# Residue replacements in a nanobody designed against a DUF6898 domain-containing protein

The target is a DUF6898 domain-containing protein from Kordiimonadaceae.

Target sequence: MPLPKNIIIEFIPVGNFVKVCAVCEDTGREVSIVGDPKANKADLEALAVRKLNYVMSKEDPQPLPKRGFEV

Starting nanobody, numbered sequentially along the chain: QVQLQESGGGLVQAGGSLRLSCAASGSIADIDSLGWYRQAPGKQRELLASITNNGRTNYADSVKDRFTISRDNAKNTVYLQINSLKPEDTAVYYCNSLKFPDSGGVEDYWGQGTQVTVSS

Backbone model:
Amino acid sequence: MPLPKNIIIEFIPVGNFVKVCAVCEDTGREVSIVGDPKANKADLEALAVRKLNYVMSKEDPQPLPKRGFEV
Amino acid sequence: QVQLQESGGGLVQAGGSLRLSCAASGSIADIDSLGWYRQAPGKQRELLASITNNGRTNYADSVKDRFTISRDNAKNTVYLQINSLKPEDTAVYYCNSLKFPDSGGVEDYWGQGTQVTVSS
């Protein structure tokens, strides 16, 4: 299983909120959270990374295919 | 609602070790992610380590060789073992819990913090 050491973080303003997206470059897995635009950016990044780790932890640790085997 | 209480901080000489504990008021098996942060005076709070409900861990690069997060569901406690302590590790250490509801929000809870002071 690839290590998630290349994570891209993007902040997208949405109305009165900010959408914080985290993408694992090695696997292509993407998650997002909705946060307060006045919150500390490092704190928002940590939340997105923690959500990414949580989502990836629920998946079968297999190579990144679009289909294939049971998860 | 989750209440978190940290313990195990204190004054320690450089090179020493501490085990920080975070006791939760409810079952930690239902929490999606547990984590440890620290904040030194005048610095931004930083995430050090996290552990998911099924045991996946992650560490900040600055601490990955010295710190270990673990959990004990029977005691409703998460731990941070902090080894080879340096004066720059002096900070208040915070325990944090997260749930990620299907709605896309984040439910987070914080402890009060425990002080770690590393003397040279």
């Amino acid at each position: 299983m690839p290590l998630p050491k290349n994570i891209i973080i993007e902040f997208i303003p949405v109305g009165n909120f900010v959408k914080v997206c985290a993408v694992c470059e090695d696997t292509g897995r993407e998650v997002s959270i909705v946060g307060d635009p006045k919150a500390n950016k490092a704190d928002l990044e940590a939340l997105a990374v923690r959500k990414l780790n949580y989502v990836m932890s629920k998946e079968d640790p297999q190579p990144l295919p679009k289909r294939g085997f049971e998860v | 609602q989750v209440q978190l209480q940290e313990s195990g901080g204190g004054l320690v000489q450089a090179g020493g070790s501490l085990r920080l504990s975070c006791a939760a008021s409810g079952s930690i098996a239902d929490i999606d992610s547990l984590g440890w942060y620290r904040q030194a005076p005048g610095k931004q709070r930083e995430l050090l380590a996290s552990i998911t409900n099924n045991g996946r861990t992650n560490y900040a690069d600055s601490v990955k060789d010295r710190f270990t997060i673990s959990r004990d569901n029977a005691k409703n406690t998460v731990y941070l073992q902090i080894n080879s302590l340096k004066p720059e590790d002096t900070a208040v250490y915070y325990c944090n819990s997260l749930k990620f509801p299907d709605s896309g929000g984040v439910e987070d809870y914080w402890g009060q913090g425990t002080q770690v002071t590393v003397s040279s």

All structures, and all gains, losses and ties in binding, are computed rather than measured.

Round 1. The starting design, the first incumbent, receives two replacements: Arg56 to Lys in CDR2 and Leu98 to Phe in CDR3. Arg56 lies against target Asn53 and Ser57, and Leu98 against target Leu47 and Arg50. The predicted consequence for complex formation is a large loss, and the incumbent stays. The variant cannot be placed reliably on the target. A bulkier ring at 98 may crowd the interface, but the two effects cannot be separated.

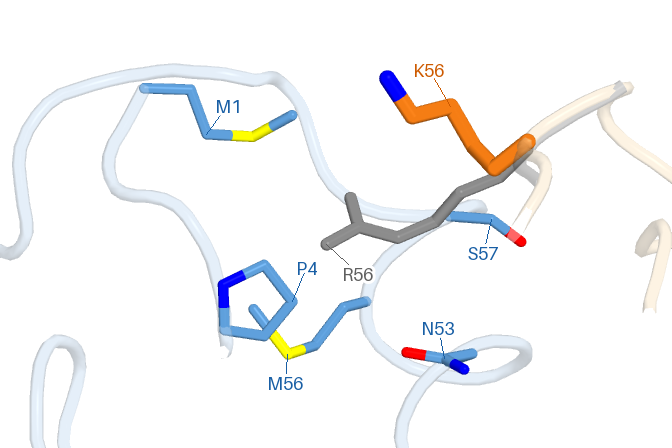
Arg56 to Lys, overlaid on the earlier pose near target Asn53, Met56 and Ser57, with the old side chain gray, the new one orange and target residues blue. Throughout, dashed lines are the polar contacts of just the one model drawn; the text goes by what most predictions agree on, which may be fewer bonds.

Round 2. Asn58 to Asp in CDR2 is paired with Asp108 to Glu in CDR3. Asn58 only grazes target Val49 and Asn53, and Asp108 has no stable contact. The variant is predicted to bind more tightly and becomes the incumbent. Asp58 hydrogen-bonds to target Asn53, while the longer Glu108 just reaches target Leu47. A carboxylate is a good acceptor for an amide's hydrogen, but either replacement could account for the gain.

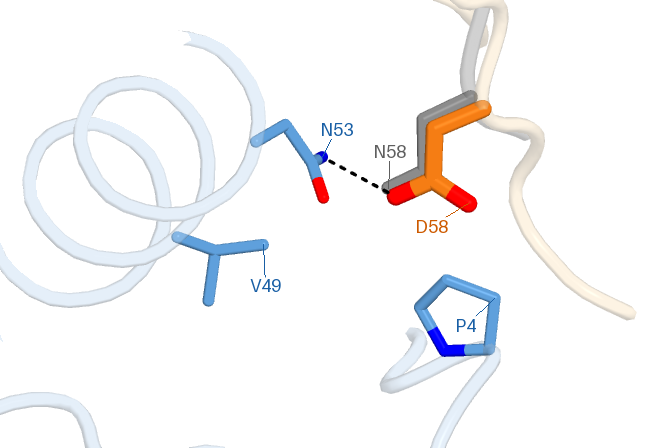
Asn58 to Asp, with target Pro4, Val49 and Asn53.

Round 3. Leu98 to Asp alters the CDR3 side chain resting on target Leu47 and Arg50. Binding is computed to be far looser, and the incumbent is retained. No dependable pose emerges. Although an acid might seem to suit a neighboring arginine, this position probably needs a nonpolar surface against the target's leucine and the arginine's hydrocarbon stem.

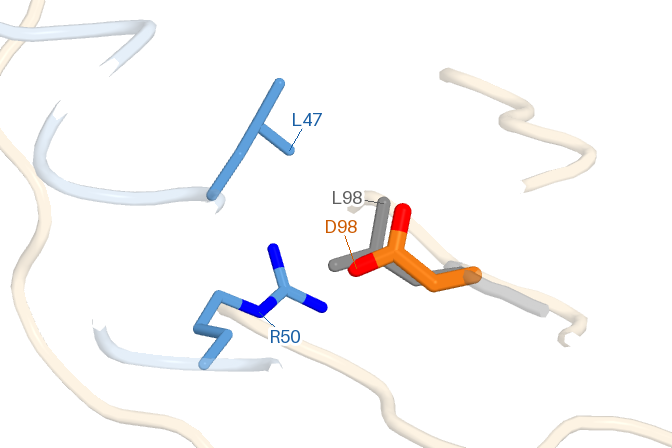
Leu98 to Asp, overlaid on the earlier pose beside target Leu47 and Arg50.

Round 4. Gly105 to Phe adds a ring at a CDR3 position with no persistent target contact. The model suggests higher affinity, and the replacement is carried forward. The pose shifts, Phe105 settles against target Phe17 and Val34, and binder Gly104 gains a backbone-to-backbone hydrogen bond with Val34. The likely benefit is that the ring buries nonpolar surface on the target's strands while the adjacent backbone anchors the loop.

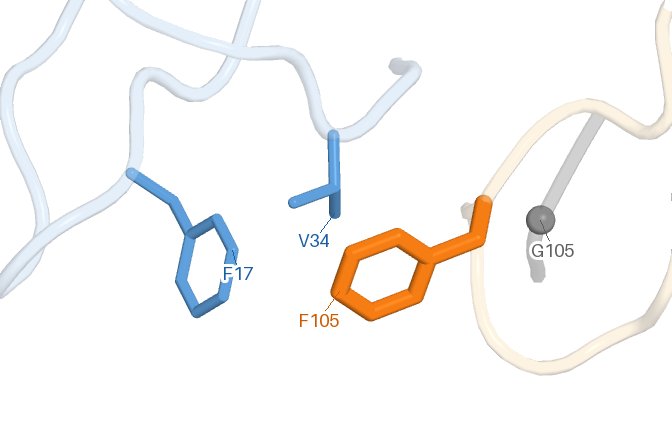
Gly105 to Phe, with target Phe17 and Val34.

Round 5. Pro101 to Leu changes another CDR3 residue that makes no steady contact. The computed effect on complex formation is a gain, so this variant becomes the incumbent. Leu101 only brushes target Lys51, too little to explain the result. Removing proline's backbone constraint may help the loop fit.

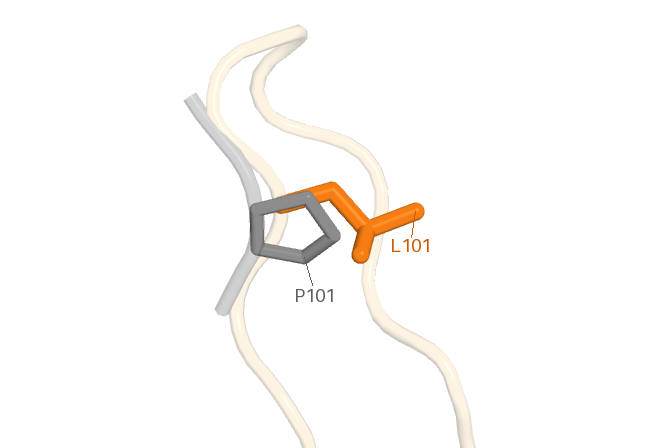
Pro101 to Leu, with no target residue close enough to be drawn.

Round 6. Ser33 to Asp in CDR1 is combined with Asn54 to Gly in CDR2. Ser33 hydrogen-bonds to target Arg50 through both backbone and side chain, and Asn54 bonds to the backbone of target Ser57. The variant is expected to bind about as tightly as the incumbent, which stays. Asp33 rests against Arg50 and forms a salt bridge with it, while Gly54 hardly touches Ser57. Binder Arg56 gains a hydrogen bond to target Asn53 and contact with target Met56, and binder Glu108 lies more fully against target Leu47. The new contacts may simply offset those lost.

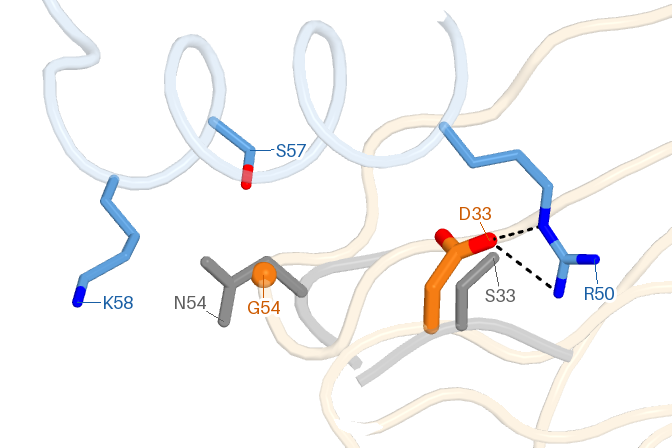
Ser33 to Asp and Asn54 to Gly, with target Arg50, Ser57 and Lys58.

Round 7. Ser33 to Asp is tested alone, replacing the serine that hydrogen-bonds to target Arg50. Predicted binding is on par with the incumbent, and the serine is kept. The salt bridge forms, but binder Ser50, Thr52 and Arg56 lose their packing on target Arg50, Ser57 and Asn53, respectively. Charge pairing apparently adds little where the arginine already has good hydrogen-bond partners.

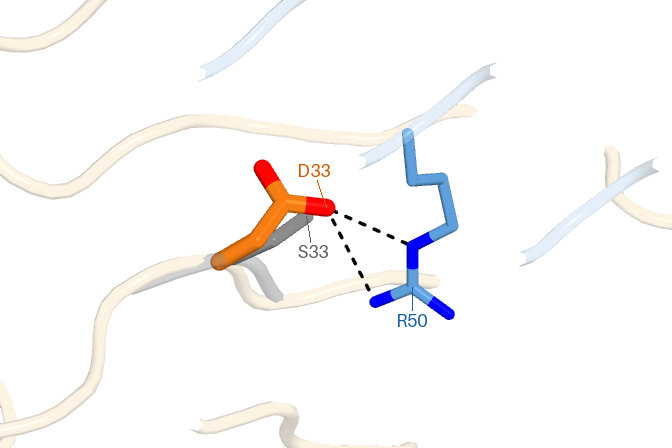
Ser33 to Asp, with target Arg50.

Round 8. Phe100 to Tyr adds a hydroxyl to the CDR3 ring that sits against target Arg50, Lys51 and Tyr54. The model suggests lower affinity, and the incumbent stands. Tyr100 keeps those contacts, reaches target Ile33 and hydrogen-bonds to the backbone of target Leu47 and Lys51. The longer set of contacts does not explain the loss. One possibility is that stripping water from the hydroxyl costs more than its bonds to an already hydrogen-bonded helix return.

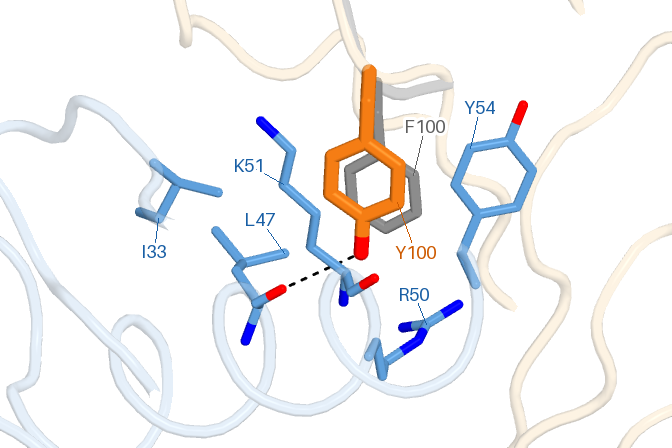
Phe100 to Tyr, with target Ile33, Leu47, Arg50, Lys51 and Tyr54.

Round 9. Asn53 to Ser shortens a CDR2 side chain in marginal contact with target Tyr54. No difference in complex formation is predicted, and the incumbent remains. Ser53 touches the tyrosine just as lightly, which suggests that neither side chain contributes much.

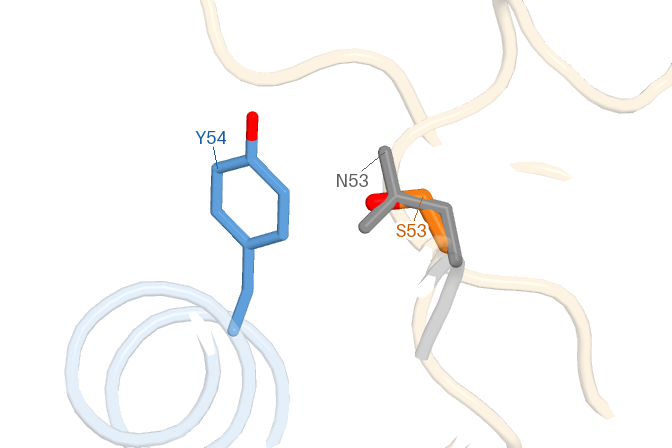
Asn53 to Ser, with target Tyr54.

Round 10. Ser33 to Asp and Asn53 to Ser together replace a hydrogen-bond partner of target Arg50 and a faint contact with target Tyr54. The variant is modelled as binding about as tightly as the incumbent and is set aside. Asp33 lies against the arginine and pairs with its charge, while Ser53 stays peripheral. The two neutral replacements show no sign of cooperating.

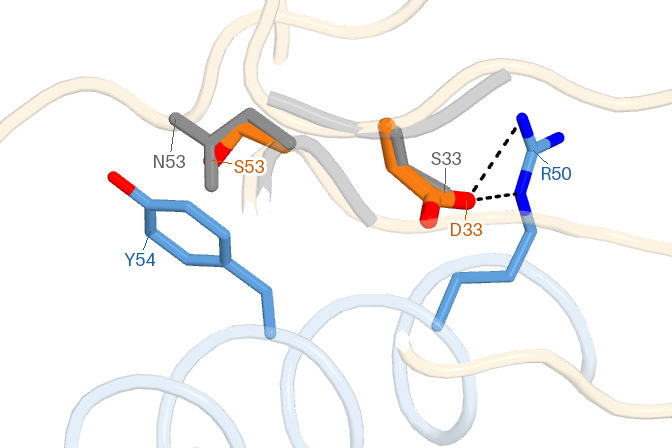
Ser33 to Asp and Asn53 to Ser, with target Arg50 and Tyr54.

Round 11. Glu107 to Asp shortens a CDR3 acid that has no lasting target contact. Computed binding matches that of the incumbent, which is kept. Asp107 also finds no partner, so side-chain length probably matters little here.

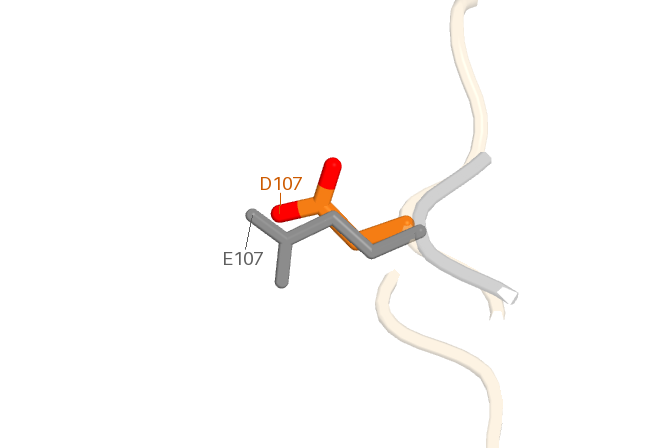
Glu107 to Asp, with no target residue near enough to appear.

Round 12. Ser33 to Asp, at the hydrogen bonds to target Arg50, is joined by Glu107 to Asp, which lies off the interface. The model leaves affinity where it was, and neither is adopted. Asp33 forms its salt bridge and Asp107 remains unengaged. Binder Ser50 and Arg56 lose their packing on target Arg50 and Asn53, again suggesting an even exchange.

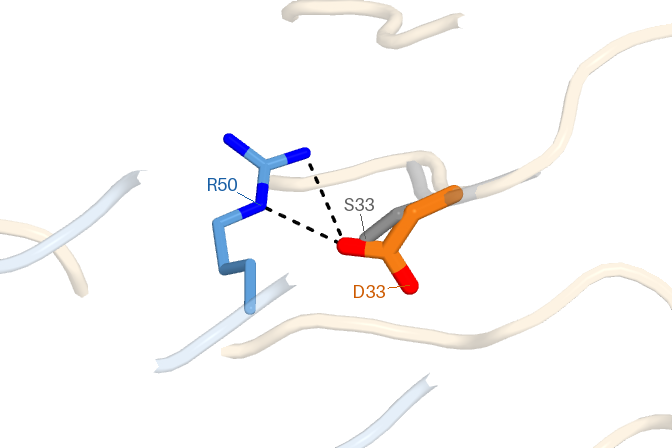
Ser33 to Asp, with target Arg50.

Round 13. Ser33 to Asp is paired with Asp102 to Arg in CDR3. The serine bonds to target Arg50, whereas Asp102 has no consistent contact. The predicted effect on complex formation is negligible, and the incumbent holds. Asp33 pairs with the arginine, binder Ser50 loses its contact there, and Arg102 finds no partner. The reversed charge seems too remote to matter.

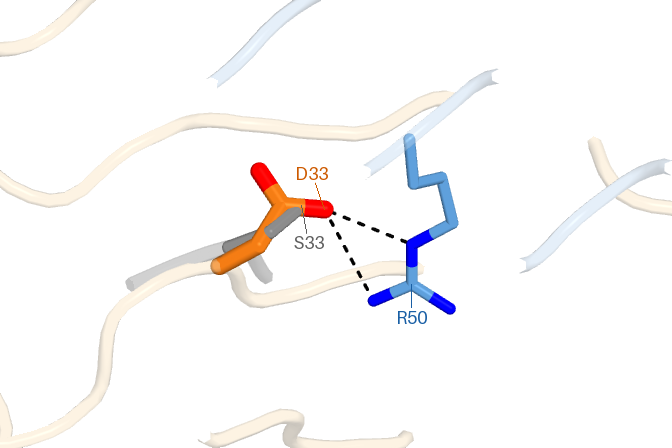
Ser33 to Asp, beside target Arg50.

Round 14. Asp102 to Arg alone reverses the charge of this non-contacting CDR3 residue. The variant is expected to bind as tightly as the incumbent and is not retained. Arg102 stays clear of the target, although binder Arg56 gains a hydrogen bond to target Asn53. Position 102 appears to accept either charge.

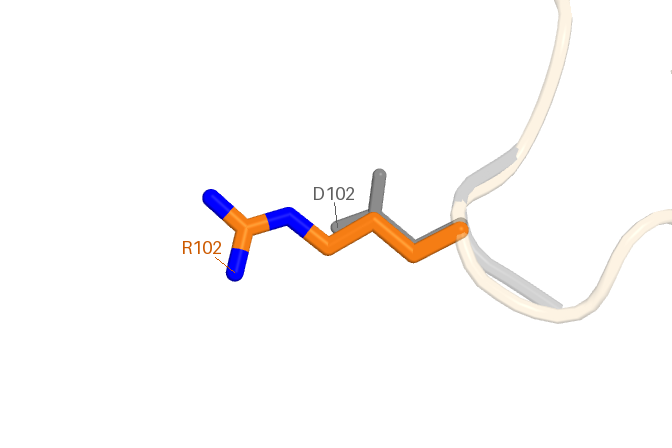
Asp102 to Arg, with no target residue within drawing range.

Round 15. Asn54 to Gly alone removes the CDR2 side chain that bonds to the backbone of target Ser57. Predicted binding is level with the incumbent, which stays. Gly54 only skims Ser57, while binder Arg56 bonds to target Asn53 and meets target Met56. The asparagine's bond seems dispensable, perhaps because the neighboring arginine compensates.

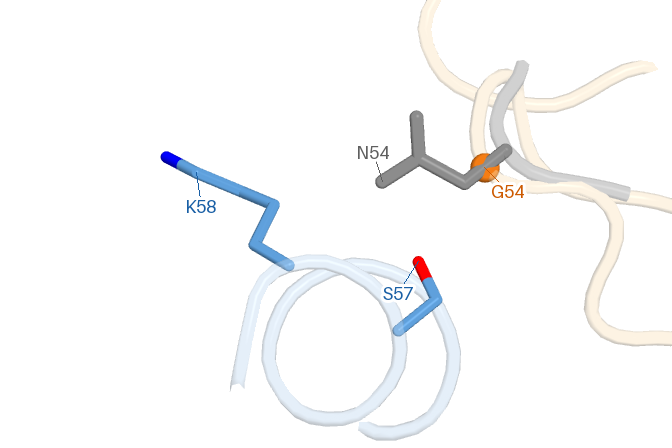
Asn54 to Gly, with target Ser57 and Lys58.

Round 16. Ser50 to Val puts a branched, nonpolar side chain at the CDR2 position lying against target Arg50. The model suggests that affinity falls, and the serine is kept. The pose shifts: Val50 contacts target Leu3 as well as Arg50, and binder Asp58 and Val106 meet target Pro2 and Leu47, respectively. Meanwhile binder Leu47, Thr52 and Arg56 lose their respective packing on target Ala46, Ser57 and Asn53. The extra bulk probably unseats the nanobody from its fit along the helix.

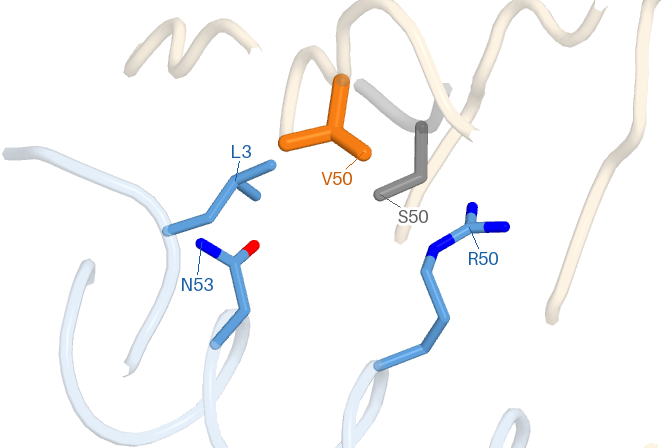
Ser50 to Val, with target Leu3, Arg50 and Asn53.

Round 17. Asn53 to Ser and Asn54 to Gly trim adjacent CDR2 residues, one grazing target Tyr54 and the other bonded to the backbone of target Ser57. The computed consequence for complex formation is neutral, and the incumbent is unchanged. Both new residues touch their target neighbors only lightly. Binder Arg56 gains contact with target Met56, while binder Thr52 loses contact with Ser57. This loop tip evidently tolerates smaller residues.

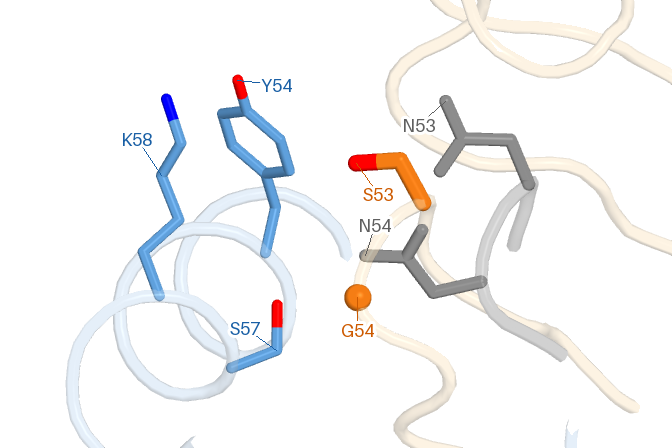
Asn53 to Ser and Asn54 to Gly, with target Tyr54, Ser57 and Lys58.

Round 18. Asp58 to Met replaces the CDR2 acid that hydrogen-bonds to target Asn53. The variant is predicted to bind about as tightly as the incumbent, so the aspartate stays. Met58 lies across target Val49, Arg50, Asn53 and Phe69. Broader nonpolar contact plausibly makes up for the missing hydrogen bond.

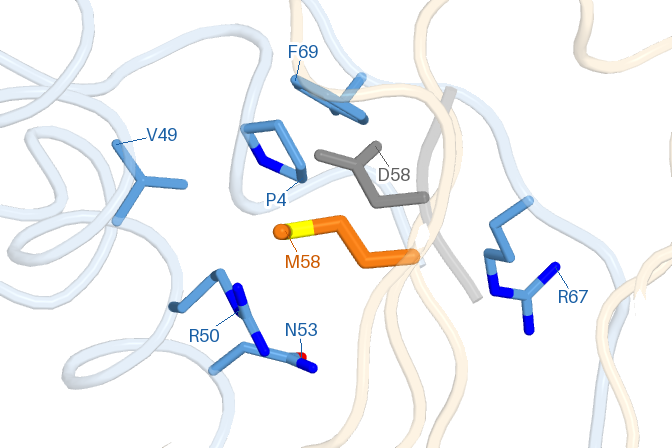
Asp58 to Met, with target Val49, Arg50, Asn53 and Phe69 among the residues drawn.

The best design is the incumbent from round 5, carrying Asn58 to Asp, Pro101 to Leu, Gly105 to Phe and Asp108 to Glu. Its interface is modelled with confidence, and it is predicted to bind far more tightly than the starting design.

Final sequence: QVQLQESGGGLVQAGGSLRLSCAASGSIADIDSLGWYRQAPGKQRELLASITNNGRTDYADSVKDRFTISRDNAKNTVYLQINSLKPEDTAVYYCNSLKFLDSGFVEEYWGQGTQVTVSS

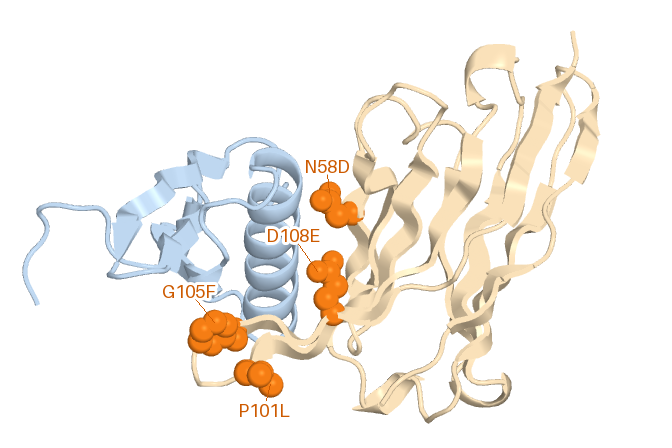
The final complex, with the target pale blue, the binder pale orange and the side chains that differ from the start as orange spheres.

The predictions favor a binder that surrounds target Arg50 with both polar and nonpolar partners. Binder Ser33, Tyr37 and Asn96 hydrogen-bond to it, while binder Leu47, Ser50, Leu98 and Phe100 rest against it. Among the residues tested, the preferred choices are a small serine at 50, an aliphatic leucine at 98 and a ring without a hydroxyl at 100. Along the same helical face, binder Asp32 bonds to target Tyr54 and binder Arg45 pairs with target Asp43, though neither is varied here.

The predictions also favor extending CDR3 onto the target's strands, with an aromatic residue at binder position 105 against target Phe17 and Val34, and a backbone bond from Gly104. Leucine is preferred to proline at 101. Position 58 accepts either a hydrogen-bonding acid or a flexible nonpolar chain, and positions 33, 53, 54, 102 and 107 tolerate the replacements tried without a predicted gain. The changes to avoid are an acid at 98, valine at 50, tyrosine at 100 and the combination of Lys56 with Phe98.